A binder for this site on Sm protein G from Bigelowiella natans has to satisfy the backbone hydrogen bonds of an exposed β-strand edge while covering hydrophobic side chains interspersed with charged ones. The starting design, a 90-residue minibinder, lays a strand along that edge and brings two helices up beside it. Every structure and binding outcome here is computed, not measured.

Target: MSIKINIPDLKLFMEEEIQIQLKNKLCLKGTLRGFDQFLNIVLEKSSYSKESNYFDILIVRGNSIISVSKL

Starting binder: NLNPSDAVFSIRMDSKNITVAEMKSILLRLVESLREQAKEEGVSLKEISPPILEATFRTMERFLKKHGLIDLVKGLAKIRAMIEEIVENN

Structure prediction before any mutation:
Amino acid sequence: MSIKINIPDLKLFMEEEIQIQLKNKLCLKGTLRGFDQFLNIVLEKSSYSKESNYFDILIVRGNSIISVSKL
Amino acid sequence: NLNPSDAVFSIRMDSKNITVAEMKSILLRLVESLREQAKEEGVSLKEISPPILEATFRTMERFLKKHGLIDLVKGLAKIRAMIEEIVENN
């Protein structure tokens, strides 16, 4: 079971592959490279879960995030 | 749109296609998105933007260096300086 977290918990996920559930029902995965107190998140080598097409760097605004979990 | 919407900014760093101009365009769009968030949160751009911008710059720089794209690293440094000035003035 993946853990829902807030900003303090993201420190534990630094440099790990994570999954992000978005408000638009899409799901992202990628490597956590950074974050801020508003859950804006920088991912590397990320993709939507059903896609094989990777983004090299993706910045996700915190207001679009429902949950974050470690893969 | 009119409500908080998903703001996902992709930076595709294909070494054959990425230019300094494209990196600048994408990063300025990120800054504008952060400005909108600052207004929503009732804080300044300077208060909200540095951690995520630093993470973004560090990640981009690492990627560019890993792929030997040193001219783009130099371009990124110039963009970073410009953005830091924008942040300080807003």

All edits are to the binder, and each mutant is compared with the parent, the best design so far.

## Mutant 1: E41N

Glu41, in the first helix, rests against target Phe38. Predicted binding is unchanged with E41N, so the starting design remains the parent. Asn41 keeps the contact, suggesting that the charge matters little.

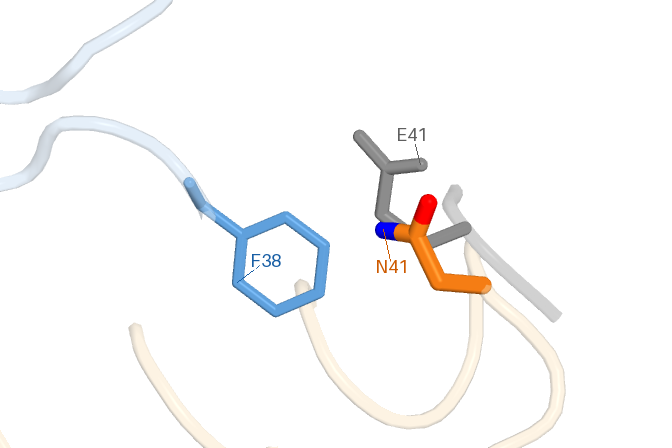
E41N near target Phe38, with the old side chain gray, the new one orange and target residues blue. Dashes in these pictures mark polar contacts in a single prediction; a bond that most other predictions lack is treated as absent in the text.

## Mutant 2: V8I, L30V, A55F

Val8 in the strand touches target Leu58, Leu30 in the first helix meets target Ile59, and Ala55 in the second contacts target Val42. Together the edits are computed to be neutral, and are dropped. Ile8 reaches target Asn40, Val60 and Arg61, and Phe55 meets target Met14, Arg33 and Gly34, but Val30 loses contact. Gains and losses may cancel.

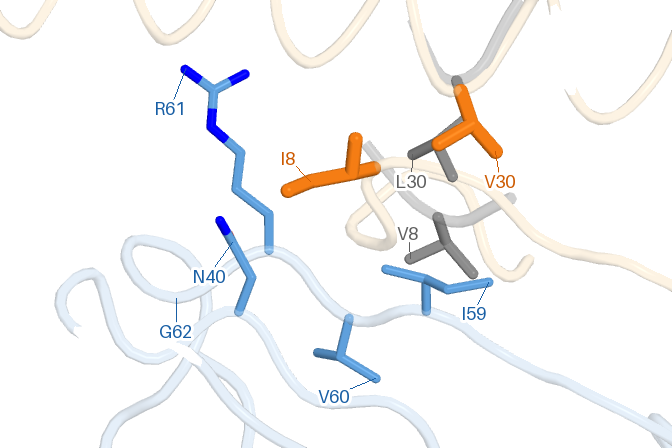
V8I and L30V near target Asn40, Ile59, Val60 and Arg61, with the old binder overlaid on the new pose.

## Mutant 3: E47L

Glu47, in the second helix, only grazes target Gln37. E47L leaves predicted binding where it was, and the parent stays. Leucine is just as peripheral, probably with little to bury.

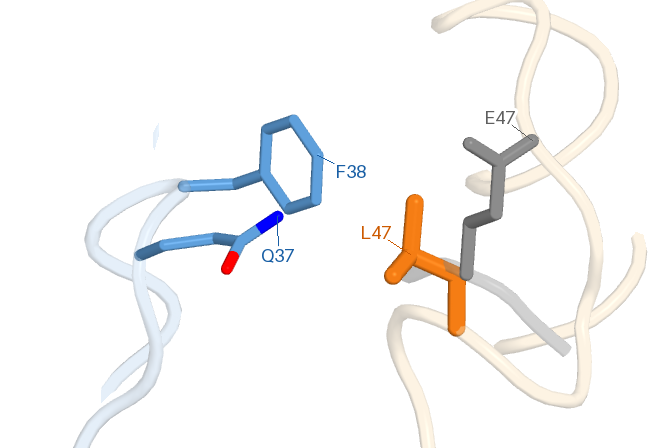
E47L beside target Gln37 and Phe38.

## Mutant 4: M13N, E36K, A55K

Strand residue Met13 contacts target Asp56 and Ile57, Glu36 in the first helix has no steady partner, and Ala55 sits on target Val42. This mutant is predicted to bind far more weakly and is discarded. No reliable pose emerges. Lys55 is a plausible cause, putting charge against a nonpolar side chain, but the edits are not separated.

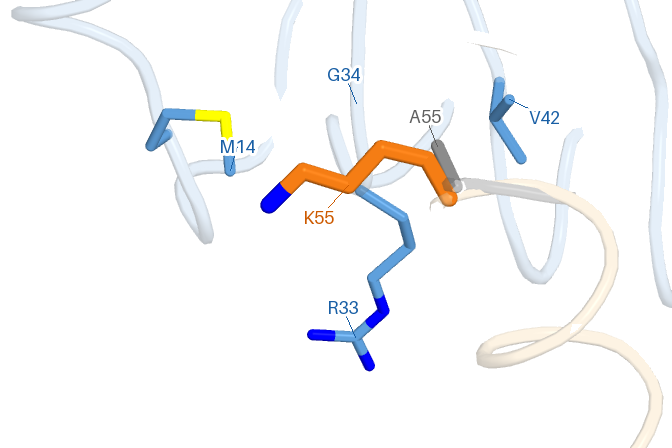
A55K among target Met14, Arg33, Gly34 and Val42.

## Mutant 5: V8Y, F9W, E41D

Val8 touches target Leu58, Phe9 pairs its backbone with target Ile59, and Glu41 leans on target Phe38. Predicted binding is improved, making this the parent. Tyr8 spreads across target Leu22, Leu28, Leu58 and Val60, Trp9 keeps the pairing and packs against target Ile59, and Asp41 loses contact. Covering that hydrophobic patch with a ring is an attractive explanation, though no edit is isolated.

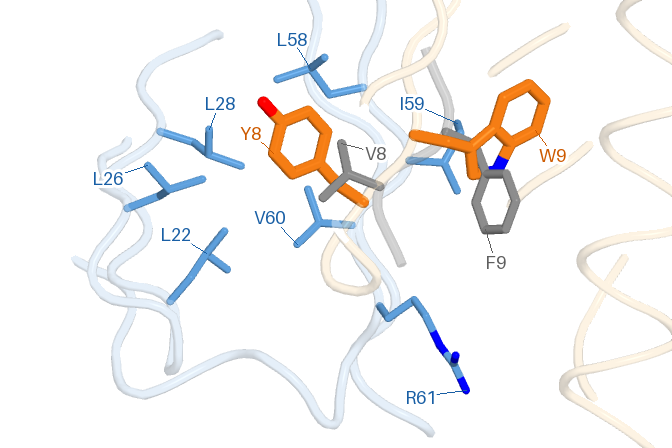
V8Y and F9W with target Leu22, Leu28, Leu58, Ile59 and Val60.

## Mutant 6: S15H

Ser15, in the loop after the strand, hydrogen-bonds to the backbone of target Asn53. S15H makes no real difference to predicted binding and is not kept. His15 retains the bond between backbones, which may be all this position needs.

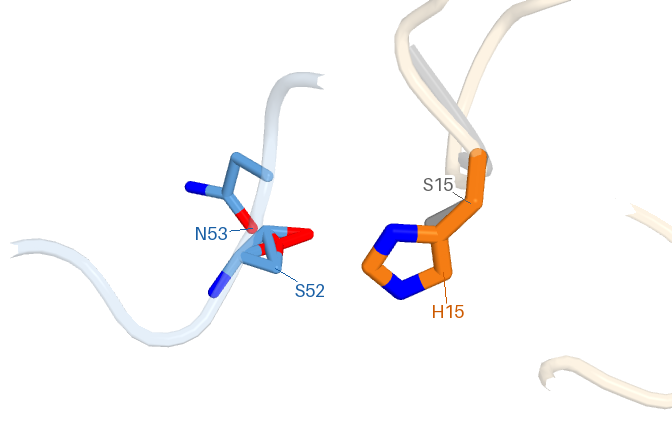
S15H beside target Ser52 and Asn53.

## Mutant 7: A7T

Ala7, just before the strand, pairs its backbone with target Arg61. Predicted binding holds level, so Ala7 stays. Thr7 keeps the pairing and touches target Ser64, perhaps offsetting the lost salt bridge between binder Glu40 and target Arg61.

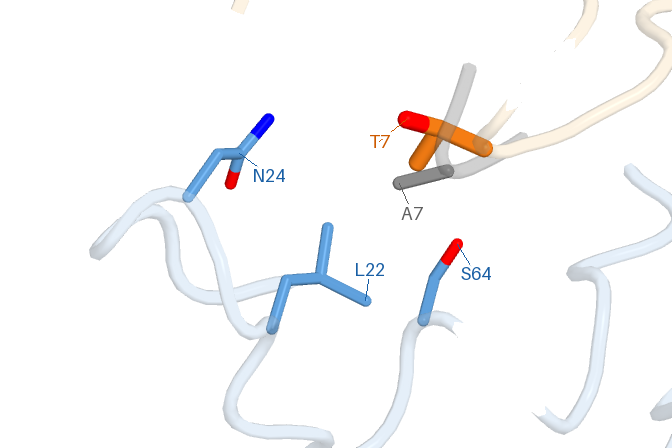
A7T near target Leu22, Asn24 and Ser64.

## Mutant 8: I52K

Ile52, in the second helix, nestles among target Phe35, Asp36, Asn40, Val42 and Ile59. I52K is computed to be strongly unfavorable and is dropped. The complex cannot be modelled with confidence. Burying lysine in this largely nonpolar hollow probably costs more than the nearby aspartate can repay.

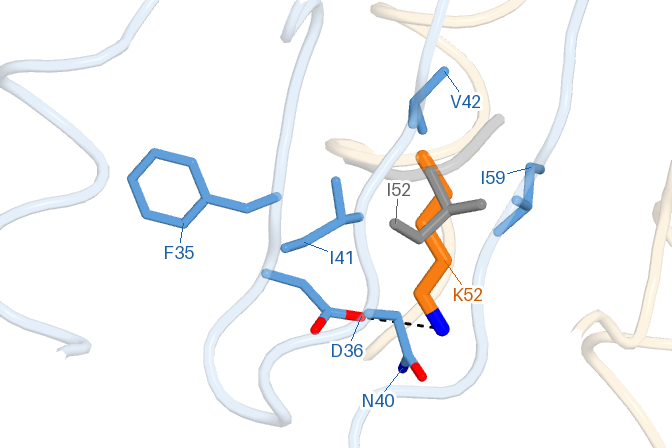
I52K among target Phe35, Asp36, Asn40, Val42 and Ile59.

## Mutant 9: W9F

Trp9 pairs with target Ile59 and lies against it. With phenylalanine restored, the binder is predicted to bind more tightly and becomes the parent. Phe9 makes the same contacts, while binder Asp6 gains a backbone hydrogen bond to target Arg61. The smaller ring may fit more easily, and mutant 5's gain now seems to come from V8Y, E41D or both.

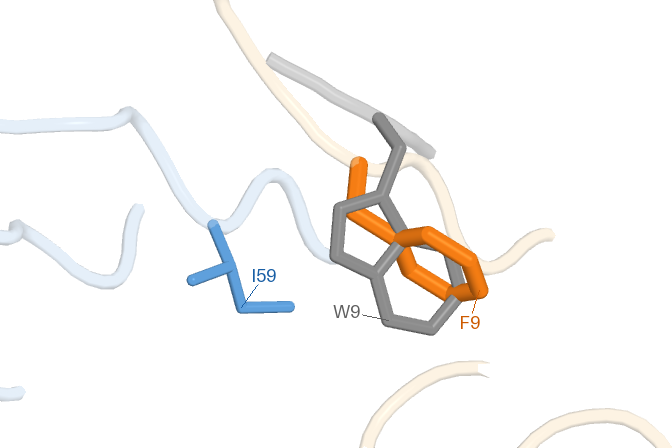
W9F beside target Ile59.

## Mutant 10: I11M, D14F, K16E

In the strand, Ile11 pairs with target Ile57 and Asp14 touches target Tyr54; loop residue Lys16 has no steady partner. Predicted binding is unchanged, and the parent stands. Met11 pairs with target Asp56 and Ile57, Phe14 merely brushes target Asp56, and Glu16 stays free. Preserved strand pairing may explain the tolerance.

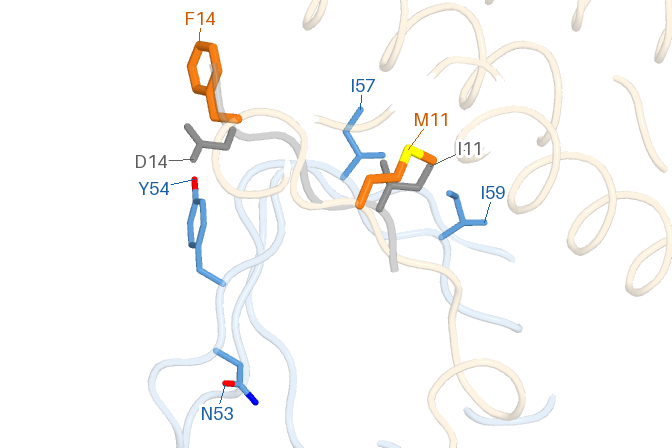
I11M and D14F near target Asn53, Tyr54, Ile57 and Ile59.

## Mutant 11: P4E

Pro4, in the N-terminal loop, touches target Leu26. P4E is computed to be neutral and is left behind. Glu4 finds no partner, so the proline contact appears dispensable.

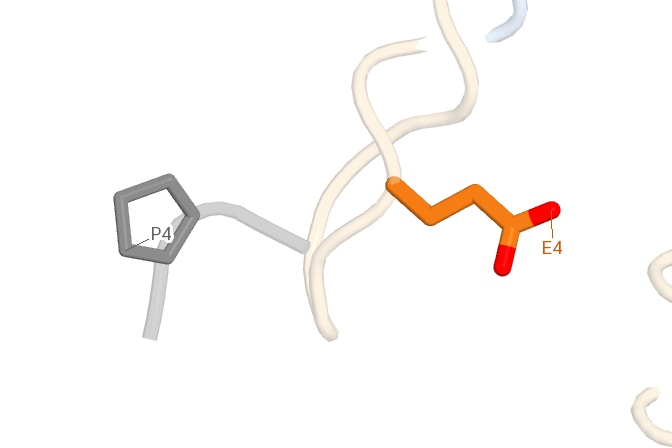
P4E with the old binder overlaid on the new pose and no target residue close enough to draw.

## Mutant 12: A7T, M13N, E47D

Ala7 and Met13 pair with target Arg61 and Phe55, respectively, while Glu47 skims target Gln37 and Phe38. Predicted binding is about the same, and none is kept. The pose shifts: Thr7 meets target Ile59, Asn13 and Asp47 lack steady contacts, and binder Leu2 reaches target Tyr48 and Phe55, possibly compensating. This hints that M13N alone does not explain mutant 4, although the parent differs.

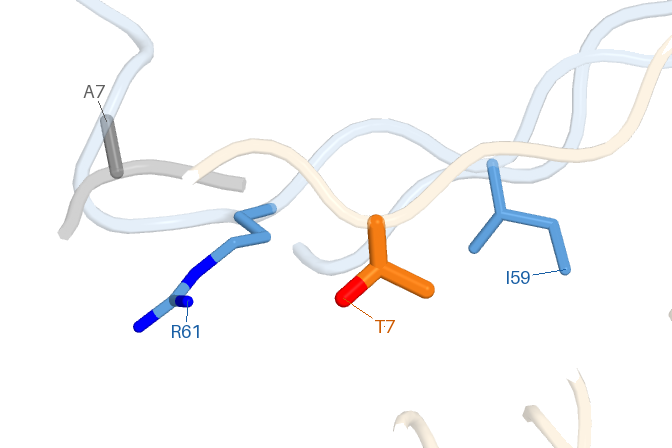
A7T near target Ile59 and Arg61, with the old binder overlaid on the new pose.

## Mutant 13: R12Y

Strand residue Arg12 touches target Tyr54 and forms a salt bridge with target Asp56. R12Y reduces predicted binding, so arginine stays. Tyr12 settles on target Phe55 in a shifted pose, and binder Ala7 and Tyr8 lose target Arg61 and Leu28, respectively. The charge pair may help position the strand.

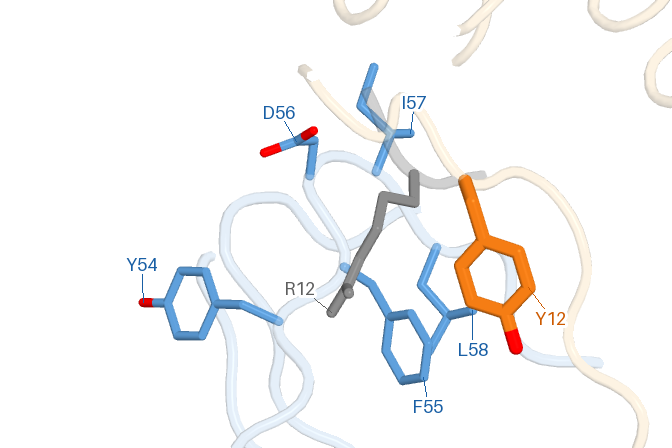
R12Y near target Tyr54, Phe55 and Asp56.

## Mutant 14: L2F

Leu2, near the N-terminus, touches target Ser64 and hydrogen-bonds through its backbone to target Asn24. The edit has no clear effect on predicted binding and is not adopted. Phe2 moves to target Tyr48 as the pose shifts, suggesting a tail with no strongly preferred resting place.

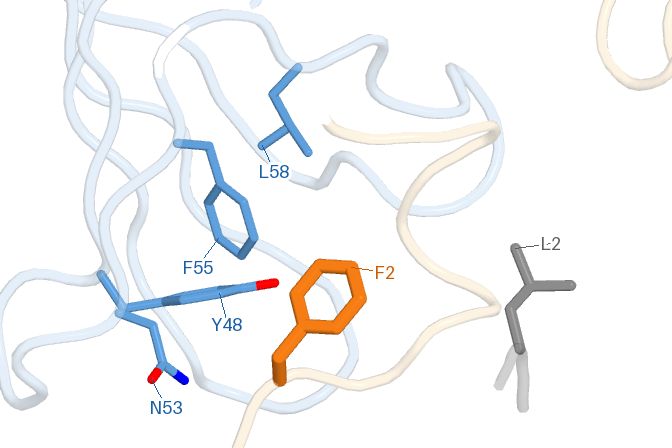
L2F near target Tyr48, Phe55 and Leu58, with the old binder overlaid on the new pose.

## Mutant 15: T59V

Thr59, in the second helix, contacts target Glu44, Phe55 and Ile57. T59V is computed to be favorable and gives the new parent. Val59 lies against target Arg33, Glu44 and Phe55. Replacing a hydroxyl with a methyl keeps the branched shape and probably makes burial beside the aromatic ring and the charged residues' carbon chains cheaper.

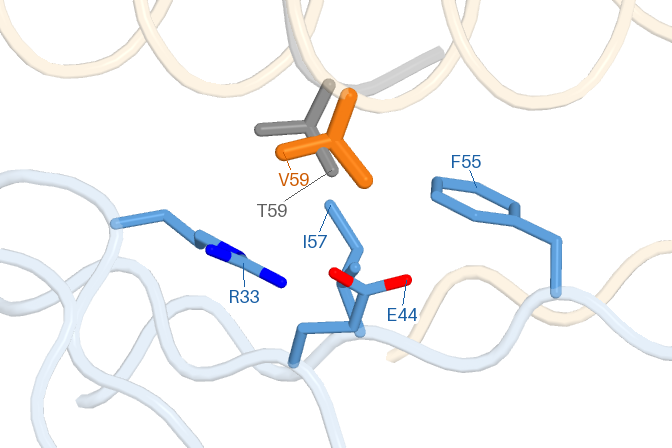
T59V among target Arg33, Glu44, Phe55 and Ile57.

## Mutant 16: M13L

Met13 both pairs with and rests on target Phe55. Predicted binding is unchanged, and methionine is retained. Leu13 reproduces both interactions, as one might expect of a similarly sized hydrophobic residue.

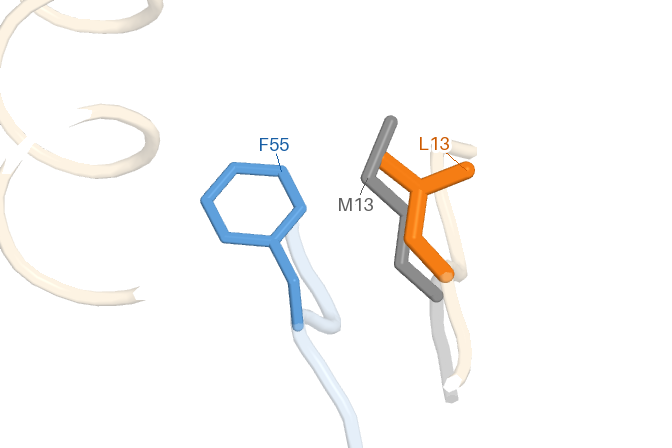
M13L beside target Phe55.

## Mutant 17: I11M, Q37E, V43T

Ile11 contacts target Phe55, Ile57 and Ile59. Gln37, in the first helix, hydrogen-bonds to target Asn40 and touches target Arg61, and loop residue Val43 meets target Phe38. Predicted binding is sharply reduced, so the parent stays. In a shifted pose, Met11 keeps its strand pairing but packs only against target Ile57, Glu37 approaches target Asp36, and Thr43 loses contact. Repulsion between the acids and lost hydrophobic packing are both plausible causes; I11M was tolerated in mutant 10, with different companions.

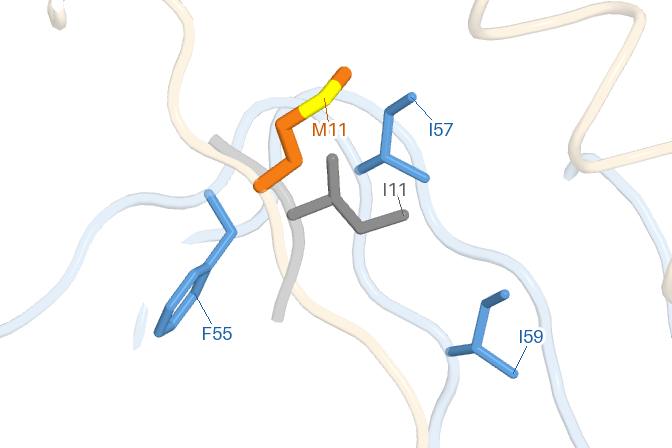
I11M near target Phe55, Ile57 and Ile59.

## What the predictions favor

The best design is mutant 15, carrying V8Y, E41D and T59V. It is predicted to bind much more tightly than the start, with a confidently modelled interface.

Final binder: NLNPSDAYFSIRMDSKNITVAEMKSILLRLVESLREQAKEDGVSLKEISPPILEATFRVMERFLKKHGLIDLVKGLAKIRAMIEEIVENN

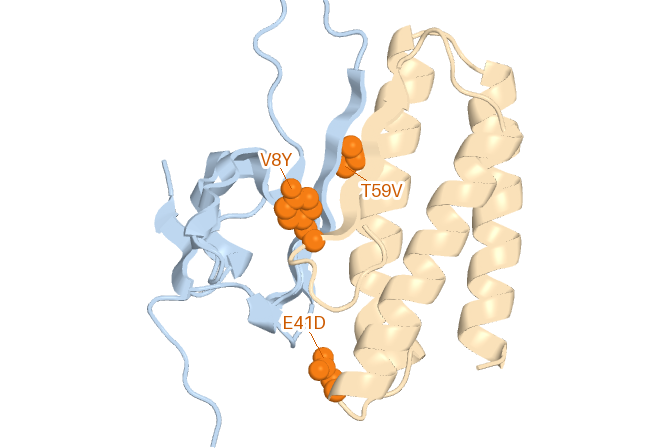
The final complex, with the target pale blue, the binder pale orange and side chains that differ from the start as orange spheres.

The predictions favor a binder strand whose backbone pairs with target Phe55, Ile57 and Ile59, extended by bonds to target Asn53 and Arg61. Along it, Tyr8 covers target Leu28, Leu58 and Val60, though its benefit is never separated from E41D. Phenylalanine is preferred to tryptophan at binder position 9, Ile11 supplies hydrophobic packing, and arginine is preferred to tyrosine at position 12, facing target Asp56.

On the second helix, the models favor branched hydrophobic residues: Ile52 in the hollow by target Phe35 and Val42, and Val59 beside target Phe55. The N-terminal tail and binder positions 15 and 47 tolerate the changes tried but gain nothing. Avoid lysine at binder position 52. With less certainty, since these come only in combinations, also avoid lysine at 55, an acid at 37 near target Asp36, and a polar replacement for Val43 beside target Phe38.